# Edits to a minibinder against a Duganella DUF2917 protein

The site on this DUF2917 domain-containing protein from Duganella mixes exposed aromatic and aliphatic side chains with acids, bases and polar loops. A binder has to cover the nonpolar surface while offering partners to the polar groups it screens from water. All structures and outcomes here are computed predictions, not measurements.

Target sequence: MKPQLISVQQGQAEYRLSENHPLRIAHAAGRRIECLDGTAWITAYNEKTDFVLRRGQSFEVPNDGLMLIEAVGASMVRVRLPAARPSRFRRAVGFLLRN

Starting design, a helical minibinder of 94 residues: HELERRSPREAVSLLRRWAEVAGDELAEDAEDAEKAGEWLASRVVSRAEYFVSLRPYAERFRRAMERVPPSSDPRELLARRVEAVKRVLEEVLQ

A model of the two together, with the target as the first chain:
């Protein structure tokens, strides 16, 4: 089952994940990924290690490259914007228009 | 801590799918073919070492991907490395 968007709220989205159907995220540096249930296995481009999140653990996206989030078994994750993460280009130019 | 003790068939399925998605998605964005190819290879080997059933094949994955000729085109290099990974995965199941 491909990633299933469960809810969208102010600056965050929650996804249900299953094995073999990774969630793809890009251009998300500074956002926080929180594991709400199960276990999430995260691989981010240019990072030398993978990251495994158990329920209650979170991870800050380290760069704007490709990131893949997989479930081990099943998982639910929350993707949130950081509380305050200033960026001159993100505020001054149409960086968010990059698709 | 080796947390994943999936059967060979399950571990093959997980690595195959990851490599396919990673290769396809990275080919869309990568500007440096050599860097992208090295990262893909590093992550494949790391995942093979993570799964108990694939660990004996970790060096085989590395070597298979290294035998792919260099290319400045990220799309070509990544696709060929993913195909090399798939061939090793087929050997695991045979």
């Amino acid at each position: 089952m491909k990633p299933q968007l469960i809810s969208v709220q102010q600056g965050q989205a929650e996804y249900r994940l299953s094995e073999n159907h990774p969630l793809r995220i890009a251009h998300a540096a500074g956002r926080r990924i929180e594991c709400l249930d199960g276990t999430a296995w995260i691989t981010a481009y240019n990072e030398k290690t993978d990251f495994v999140l158990r329920r209650g653990q979170s991870f800050e996206v380290p760069n704007d490259g490709l990131m893949l989030i997989e479930a081990v078994g099943a998982s639910m994750v929350r993707v949130r914007l950081p509380a305050a993460r200033p960026s001159r280009f993100r505020r001054a130019v149409g960086f968010l228009l990059r698709n | 801590h080796e947390l994943e003790r999936r059967s060979p068939r399950e571990a093959v399925s997980l690595l195959r799918r990851w490599a396919e998605v990673a290769g396809d998605e990275l080919a869309e964005d990568a500007e440096d073919a050599e860097k992208a190819g090295e990262w893909l290879a590093s992550r494949v080997v790391s995942r093979a070492e993570y799964f108990v059933s694939l660990r004996p094949y970790a060096e085989r994955f590395r070597r298979a991907m290294e035998r792919v000729p260099p290319s400045s085109d990220p799309r070509e290099l990544l696709a060929r490395r993913v195909e090399a990974v798939k061939r090793v995965l087929e050997e695991v199941l045979q």

The binder meets the target mainly through helices 1 and 2. Each variant is built on, and compared with, the working design, meaning the best so far. Target residues are marked as such, and all others are the binder's.

## R17F and E25D

Two edits are made to helix 1, R17F and E25D. The predicted outcome for binding is a steep decline.

In the starting design, Arg17 lies against target Asn20 and hydrogen-bonds to its backbone, while Glu25 forms a salt bridge with target Arg24 and touches target Leu66. Phenylalanine cannot donate that hydrogen bond, and aspartate has less reach. The variant has no reliable placement on the target, and the two effects cannot be separated.

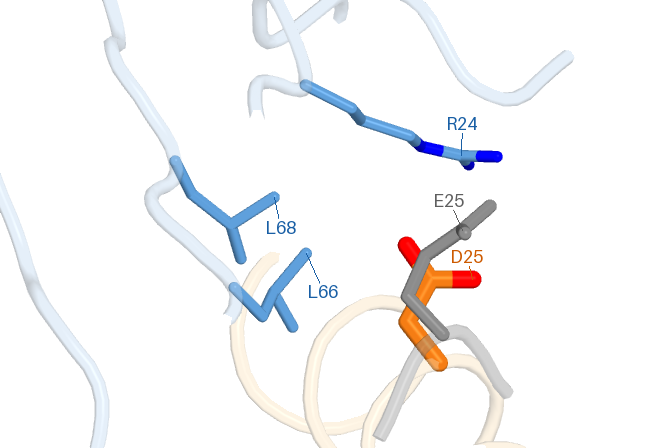
E25D beside target Arg24, Leu66 and Leu68, with the old side chain gray, the new one orange and target residues blue. Dashes in these pictures mark polar contacts in a single prediction; the text counts only contacts that most of the models share.

## A36L and R43L

The predicted affinity for A36L with R43L is severely compromised.

On helix 2, Ala36 only grazes target Tyr45, but Arg43 pairs with target Asp50 and hydrogen-bonds to the backbone of target Lys48. Leucine can do neither at position 43, and may be too bulky at 36, though there is no dependable complex to check.

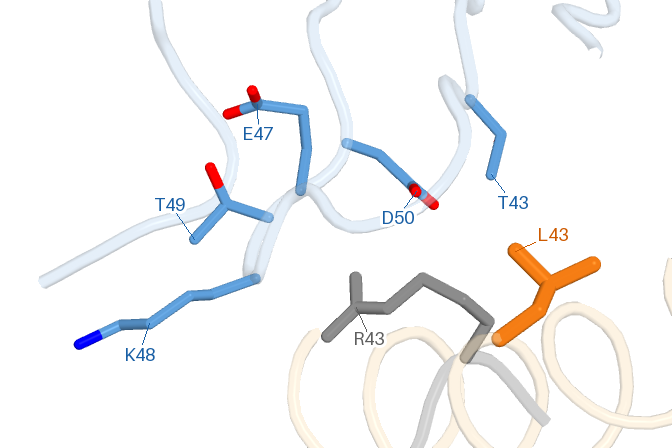
R43L with target Thr43, Lys48, Thr49 and Asp50.

## L26M and R47Q

With L26M and R47Q, modelled association with the target seems to deteriorate sharply.

Leu26, on helix 1, rests against target Tyr45 and Leu66. Arg47, on helix 2, lies on target Trp41, hydrogen-bonds to target Thr43 and bridges target Asp50 and Glu70. The new contacts are uncertain, but neutral glutamine cannot keep those salt bridges, and methionine may add its own cost.

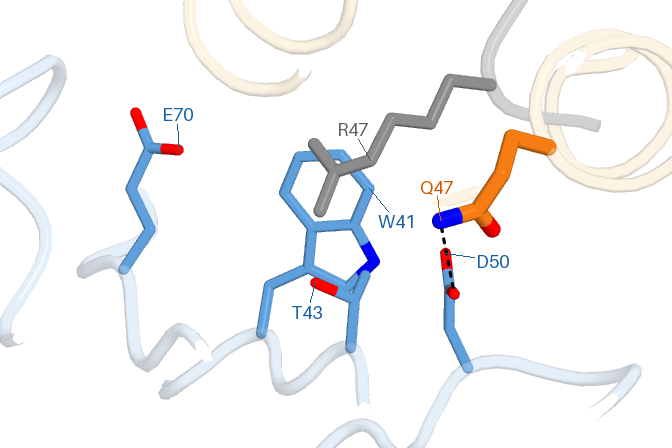
R47Q with target Trp41, Thr43, Asp50 and Glu70.

## A22I and W39I

Carrying A22I and W39I, the binder is greatly impaired in predicted binding relative to the working design.

Ala22, on helix 1, brushes target Leu66 and Leu68. Trp39, on helix 2, covers target Thr43 through Asn46 and hydrogen-bonds to the backbone of target Ala44 and Glu47. Isoleucine lacks both the broad ring and its NH donor, and could crowd position 22. Either might explain why no convincing complex emerges.

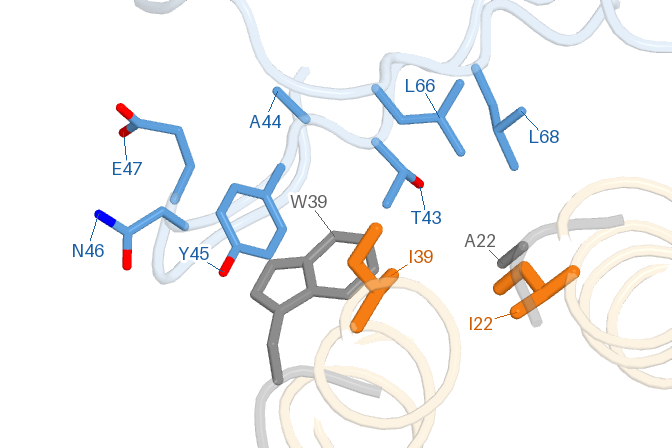
W39I and A22I with target Thr43 through Glu47, Leu66 and Leu68.

## E25F and L26D

The binder receives E25F and L26D. The result is a large fall in predicted binding.

The edits remove an acid paired with target Arg24 and put a charge where leucine met target Tyr45 and Leu66. Burying a carboxylate against nonpolar groups is generally costly, so both plausibly hurt, although the variant's placement is unresolved.

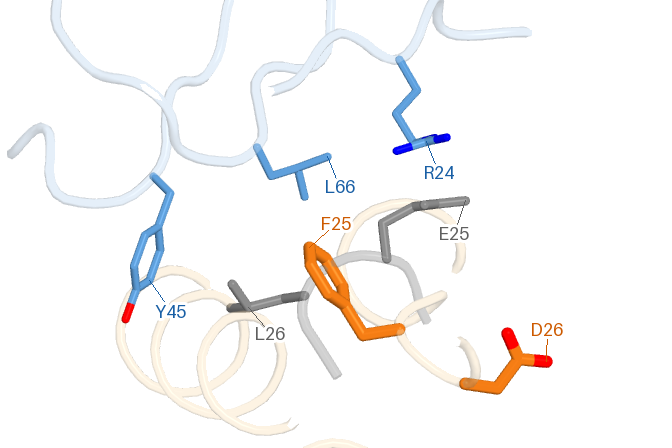
E25F and L26D laid onto the working design's pose, near target Arg24, Tyr45 and Leu66.

## V21I and K35S

For V21I with K35S, computed affinity is compromised.

Val21, on helix 1, contacts target Pro22 and Leu68, whereas the larger isoleucine keeps only the proline contact. On helix 2, Lys35 hydrogen-bonds to target Asn46, while the short serine merely skims target Tyr45. Either loss could contribute.

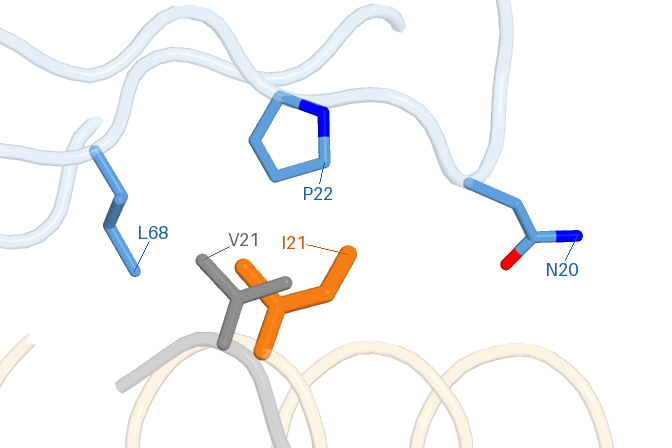
V21I with target Asn20, Pro22 and Leu68.

## E4L and R6N

With E4L and R6N, predicted association seems to deteriorate.

Both sit in the N-terminal loop. Leu4 reaches target Trp41, where Glu4 had no lasting contact. Asn6, however, gives up the salt bridge between Arg6 and target Glu19, and Arg47 loses its bridge to target Asp50. The lost charge pairs may outweigh the added packing.

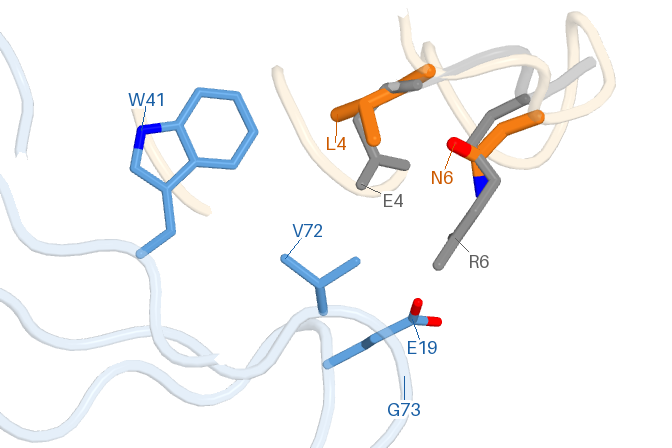
R6N and E4L with target Glu19, Trp41, Val72 and Gly73.

## R6K and L26F

Carrying R6K and L26F, the binder is predicted to bind far less well than the working design.

Lysine retains the charge that pairs with target Glu19, but with a different reach and geometry. Phenylalanine stays nonpolar, yet may not fit where leucine meets target Tyr45 and Leu66. Without a trustworthy pose, both explanations remain tentative.

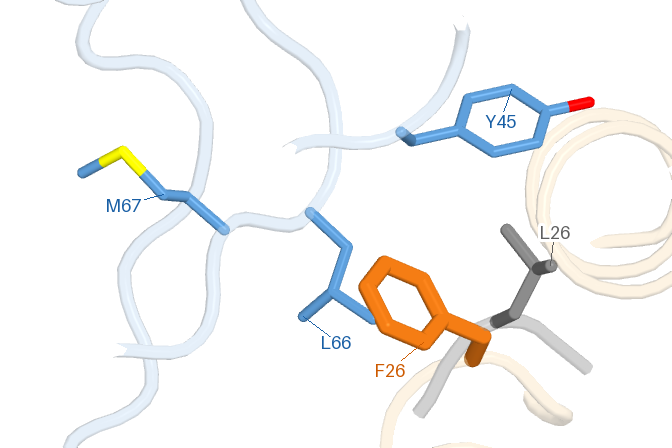
L26F laid onto the working design's pose, near target Tyr45, Leu66 and Met67.

## E2L and D24E

The edits E2L and D24E are made. The predicted outcome for binding is an improvement.

Neither position 2, in the N-terminal loop, nor position 24, on helix 1, holds a steady target contact before or after, so their contacts do not explain the gain. This variant replaces the start as the working design.

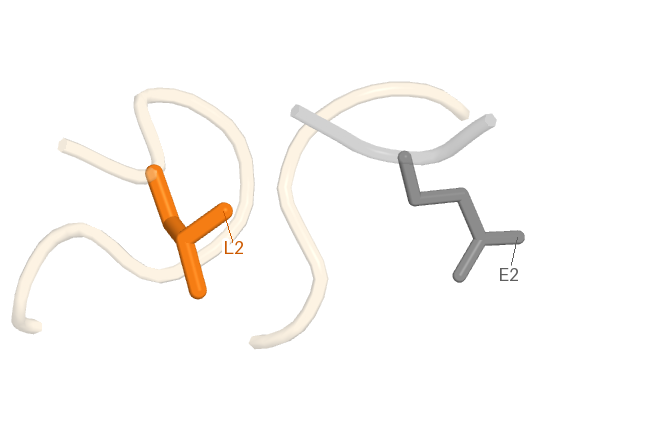
E2L with the earlier binder laid onto the variant's pose and no target residue close enough to draw.

## R17L and F51Y

The expected affinity for R17L with F51Y is heavily compromised.

Leu17 still touches target Asn20 but lacks arginine's hydrogen bond to its backbone. Loop residue 51 stays against target Trp41, now with an added hydroxyl. A nonpolar residue may suit the asparagine poorly, or the hydroxyl may be awkward to accommodate.

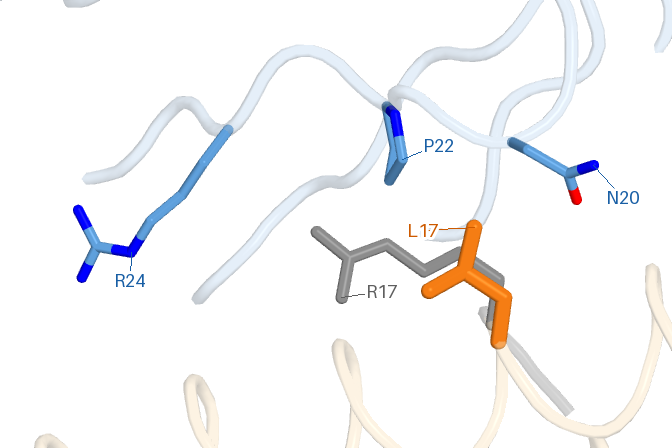
R17L with target Asn20, Pro22 and Arg24.

## E4L and R80G

With E4L and R80G, modelled association seems to improve.

Unlike Glu4, Leu4 settles against target Trp41, and Leu2 now meets target Trp41 and Val52. Position 80, on helix 4, has no lasting target contact in either form. Elsewhere, Leu14 gains contact with target Asn20, Arg17 loses its hydrogen bond there, and Leu3 leaves target Trp41 and Val72.

Nonpolar cover for the target's tryptophan is a plausible benefit, which would point to R6N as the liability in the earlier E4L variant, but neither variant isolates an edit. E4L and R80G are both carried forward.

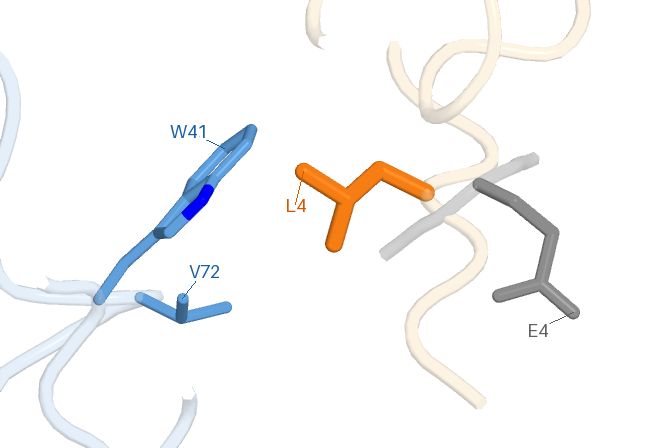
E4L with target Trp41 and Val72.

## K35Y and R47V

Carrying K35Y and R47V, the binder is severely impaired in computed binding relative to the working design.

Here Lys35 hydrogen-bonds to target Asn46, and Arg47 engages target Trp41, Thr43 and Glu70. Valine has neither the length nor the charge for the latter role. No reliable complex is found, as with the earlier replacement of Arg47, though the bulky Tyr35 may share responsibility.

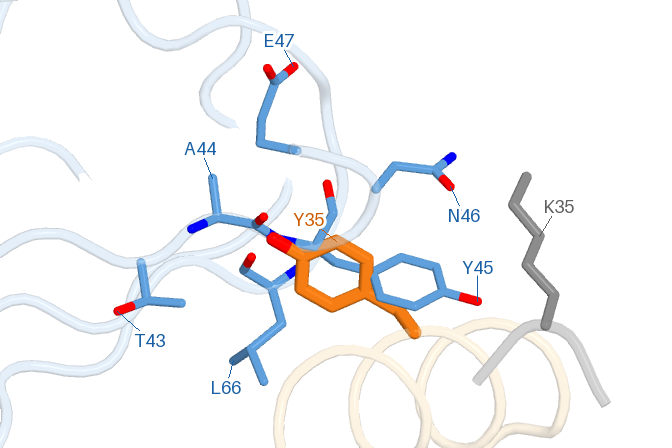
K35Y laid onto the working design's pose, near target Thr43 through Glu47 and Leu66.

## S13R and K35R

The binder takes on S13R and K35R. Predicted binding shows essentially no change.

Ser13, on helix 1, and Lys35 hydrogen-bond to target Asn20 and Asn46, respectively. The arginines instead lean on target Asn20 and Tyr45. Packing by their long side chains may offset the lost bonds, or those bonds may matter little. Neither edit is kept.

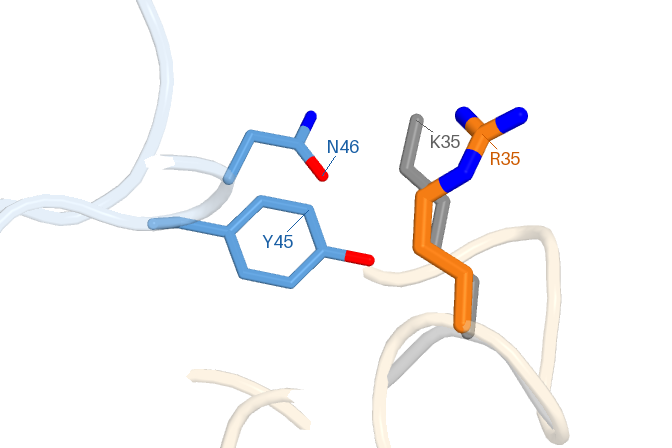
K35R with target Tyr45 and Asn46.

## L4V and W39L

For L4V with W39L, predicted affinity is greatly compromised.

Valine shortens the side chain that reaches target Trp41. Leucine at 39 removes the ring spread over target Thr43 through Asn46, along with its ability to hydrogen-bond. Both patches probably suffer, although the new arrangement is uncertain.

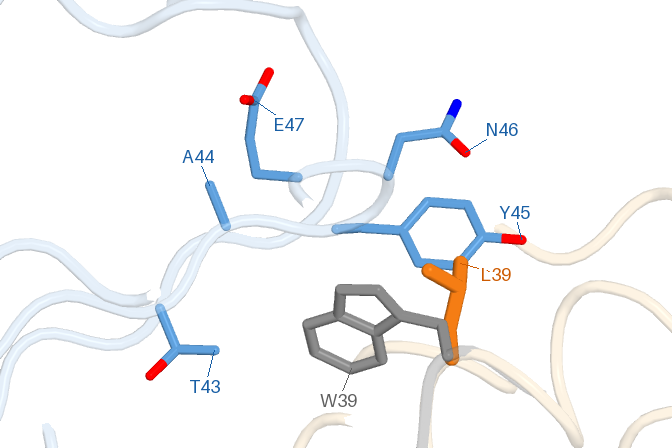
W39L laid onto the working design's pose, beside target Thr43 through Glu47.

## L2Q and W39L

With L2Q and W39L, computed association seems to deteriorate drastically.

Glutamine puts a polar group where Leu2 met target Trp41 and Val52, and the binder again has no credible placement. Three variants have now replaced Trp39, each with a different companion edit and a large decline. This suggests that an aliphatic side chain cannot stand in for the indole.

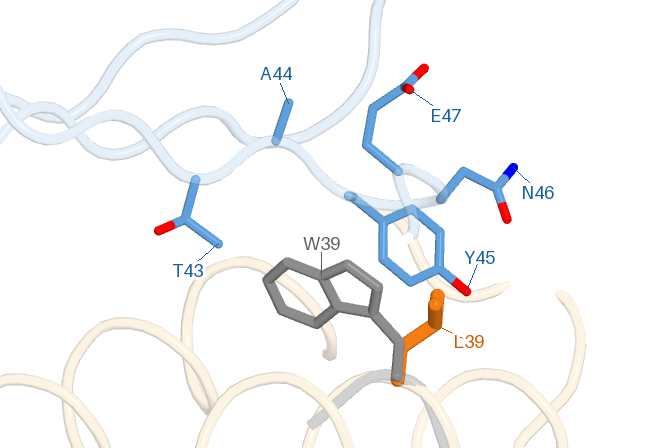
W39L overlaid on the working design's pose, with target Thr43, Ala44, Tyr45, Asn46 and Glu47.

## L26M and D32E

Carrying L26M and D32E, the binder is strongly impaired in predicted binding compared with the working design.

Leu26 at this stage contacts target Tyr45, and methionine adds target Leu66. Loop residue 32 loses its faint contact with target Tyr45. Val21 and Trp39 lose packing against target Arg24 and Asn46, respectively, while Arg17 regains its bond to target Asn20 and escapes the like charge of target Arg24. These mixed changes do not readily explain so large a drop.

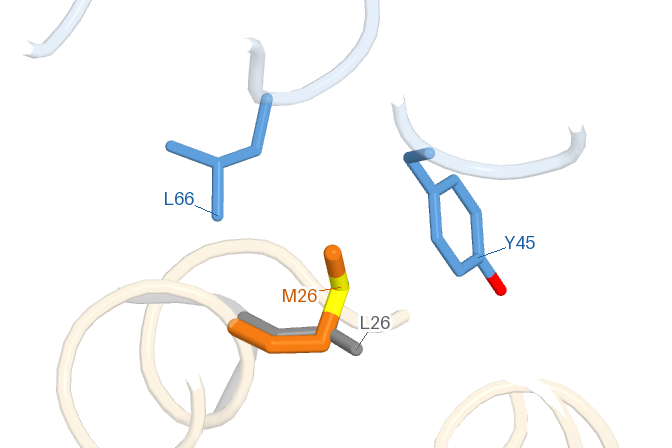
L26M with target Tyr45 and Leu66.

## E25D and Y50M

The binder is given E25D and Y50M. The predicted outcome is improved binding.

Asp25 keeps the salt bridge to target Arg24 and the contact with target Leu66, but touches target Arg98 without glutamate's salt bridge to it. Glu24 now pairs with target Arg24 as well. On helix 2, Met50 takes over tyrosine's packing against target Trp41.

The gain could come from two acids sharing one arginine, or from flexible methionine fitting the ring. Aspartate is evidently tolerated here, which casts suspicion on R17F in the first variant, though that design lacked Glu24. Both edits are kept.

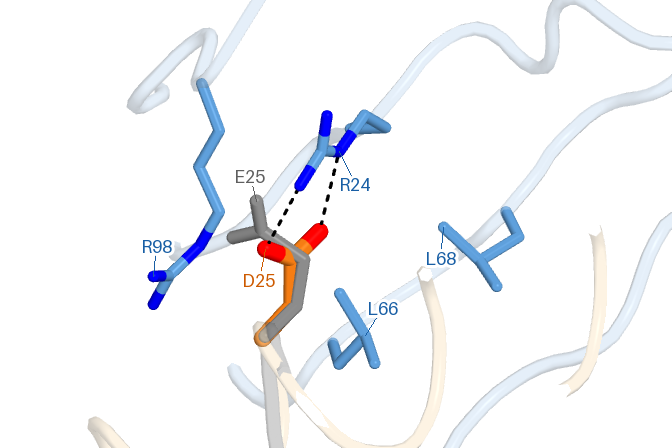
E25D with target Arg24, Leu66, Leu68 and Arg98.

## E2L, E4L, D24E, E25D, Y50M and R80G together

The best design overall carries these six edits and is predicted to bind far better than the start, with a confidently modelled interface.

Final sequence: HLLLRRSPREAVSLLRRWAEVAGEDLAEDAEDAEKAGEWLASRVVSRAEMFVSLRPYAERFRRAMERVPPSSDPRELLAGRVEAVKRVLEEVLQ

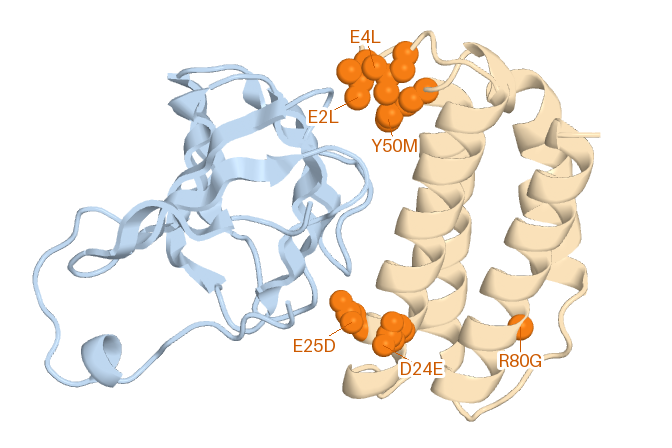
The whole final complex, with the target pale blue, the binder pale orange and side chains that differ from the start as orange spheres.

## What the predictions favor

Because every variant pairs two edits, preferences at single positions are inferences. On helix 2, the predictions favor tryptophan at 39 against the target loop around Tyr45, and arginines at 43 and 47 facing the acidic patch of target Asp50 and Glu70. They also favor a nonpolar surround for target Trp41, supplied by Leu2, Leu4, Met50 and Phe51.

On helix 1, Trp18 and Val21 cover target Leu68, and Leu26 meets target Tyr45. Acids at 24, 25 and 29 complement target Arg24 and Arg98. Arg17 lies along target Asn20, and Arg6, in the preceding loop, pairs with target Glu19. Positions 13 and 35 appear more forgiving, at least when both become arginine.

The predictions argue against aliphatic replacements for Trp39, uncharged residues at 17, 43 or 47, and exchanging Arg6 for asparagine or lysine. They also favor leaving Leu26 alone, since every variant that replaces it fares far worse, even when the new side chain is nonpolar.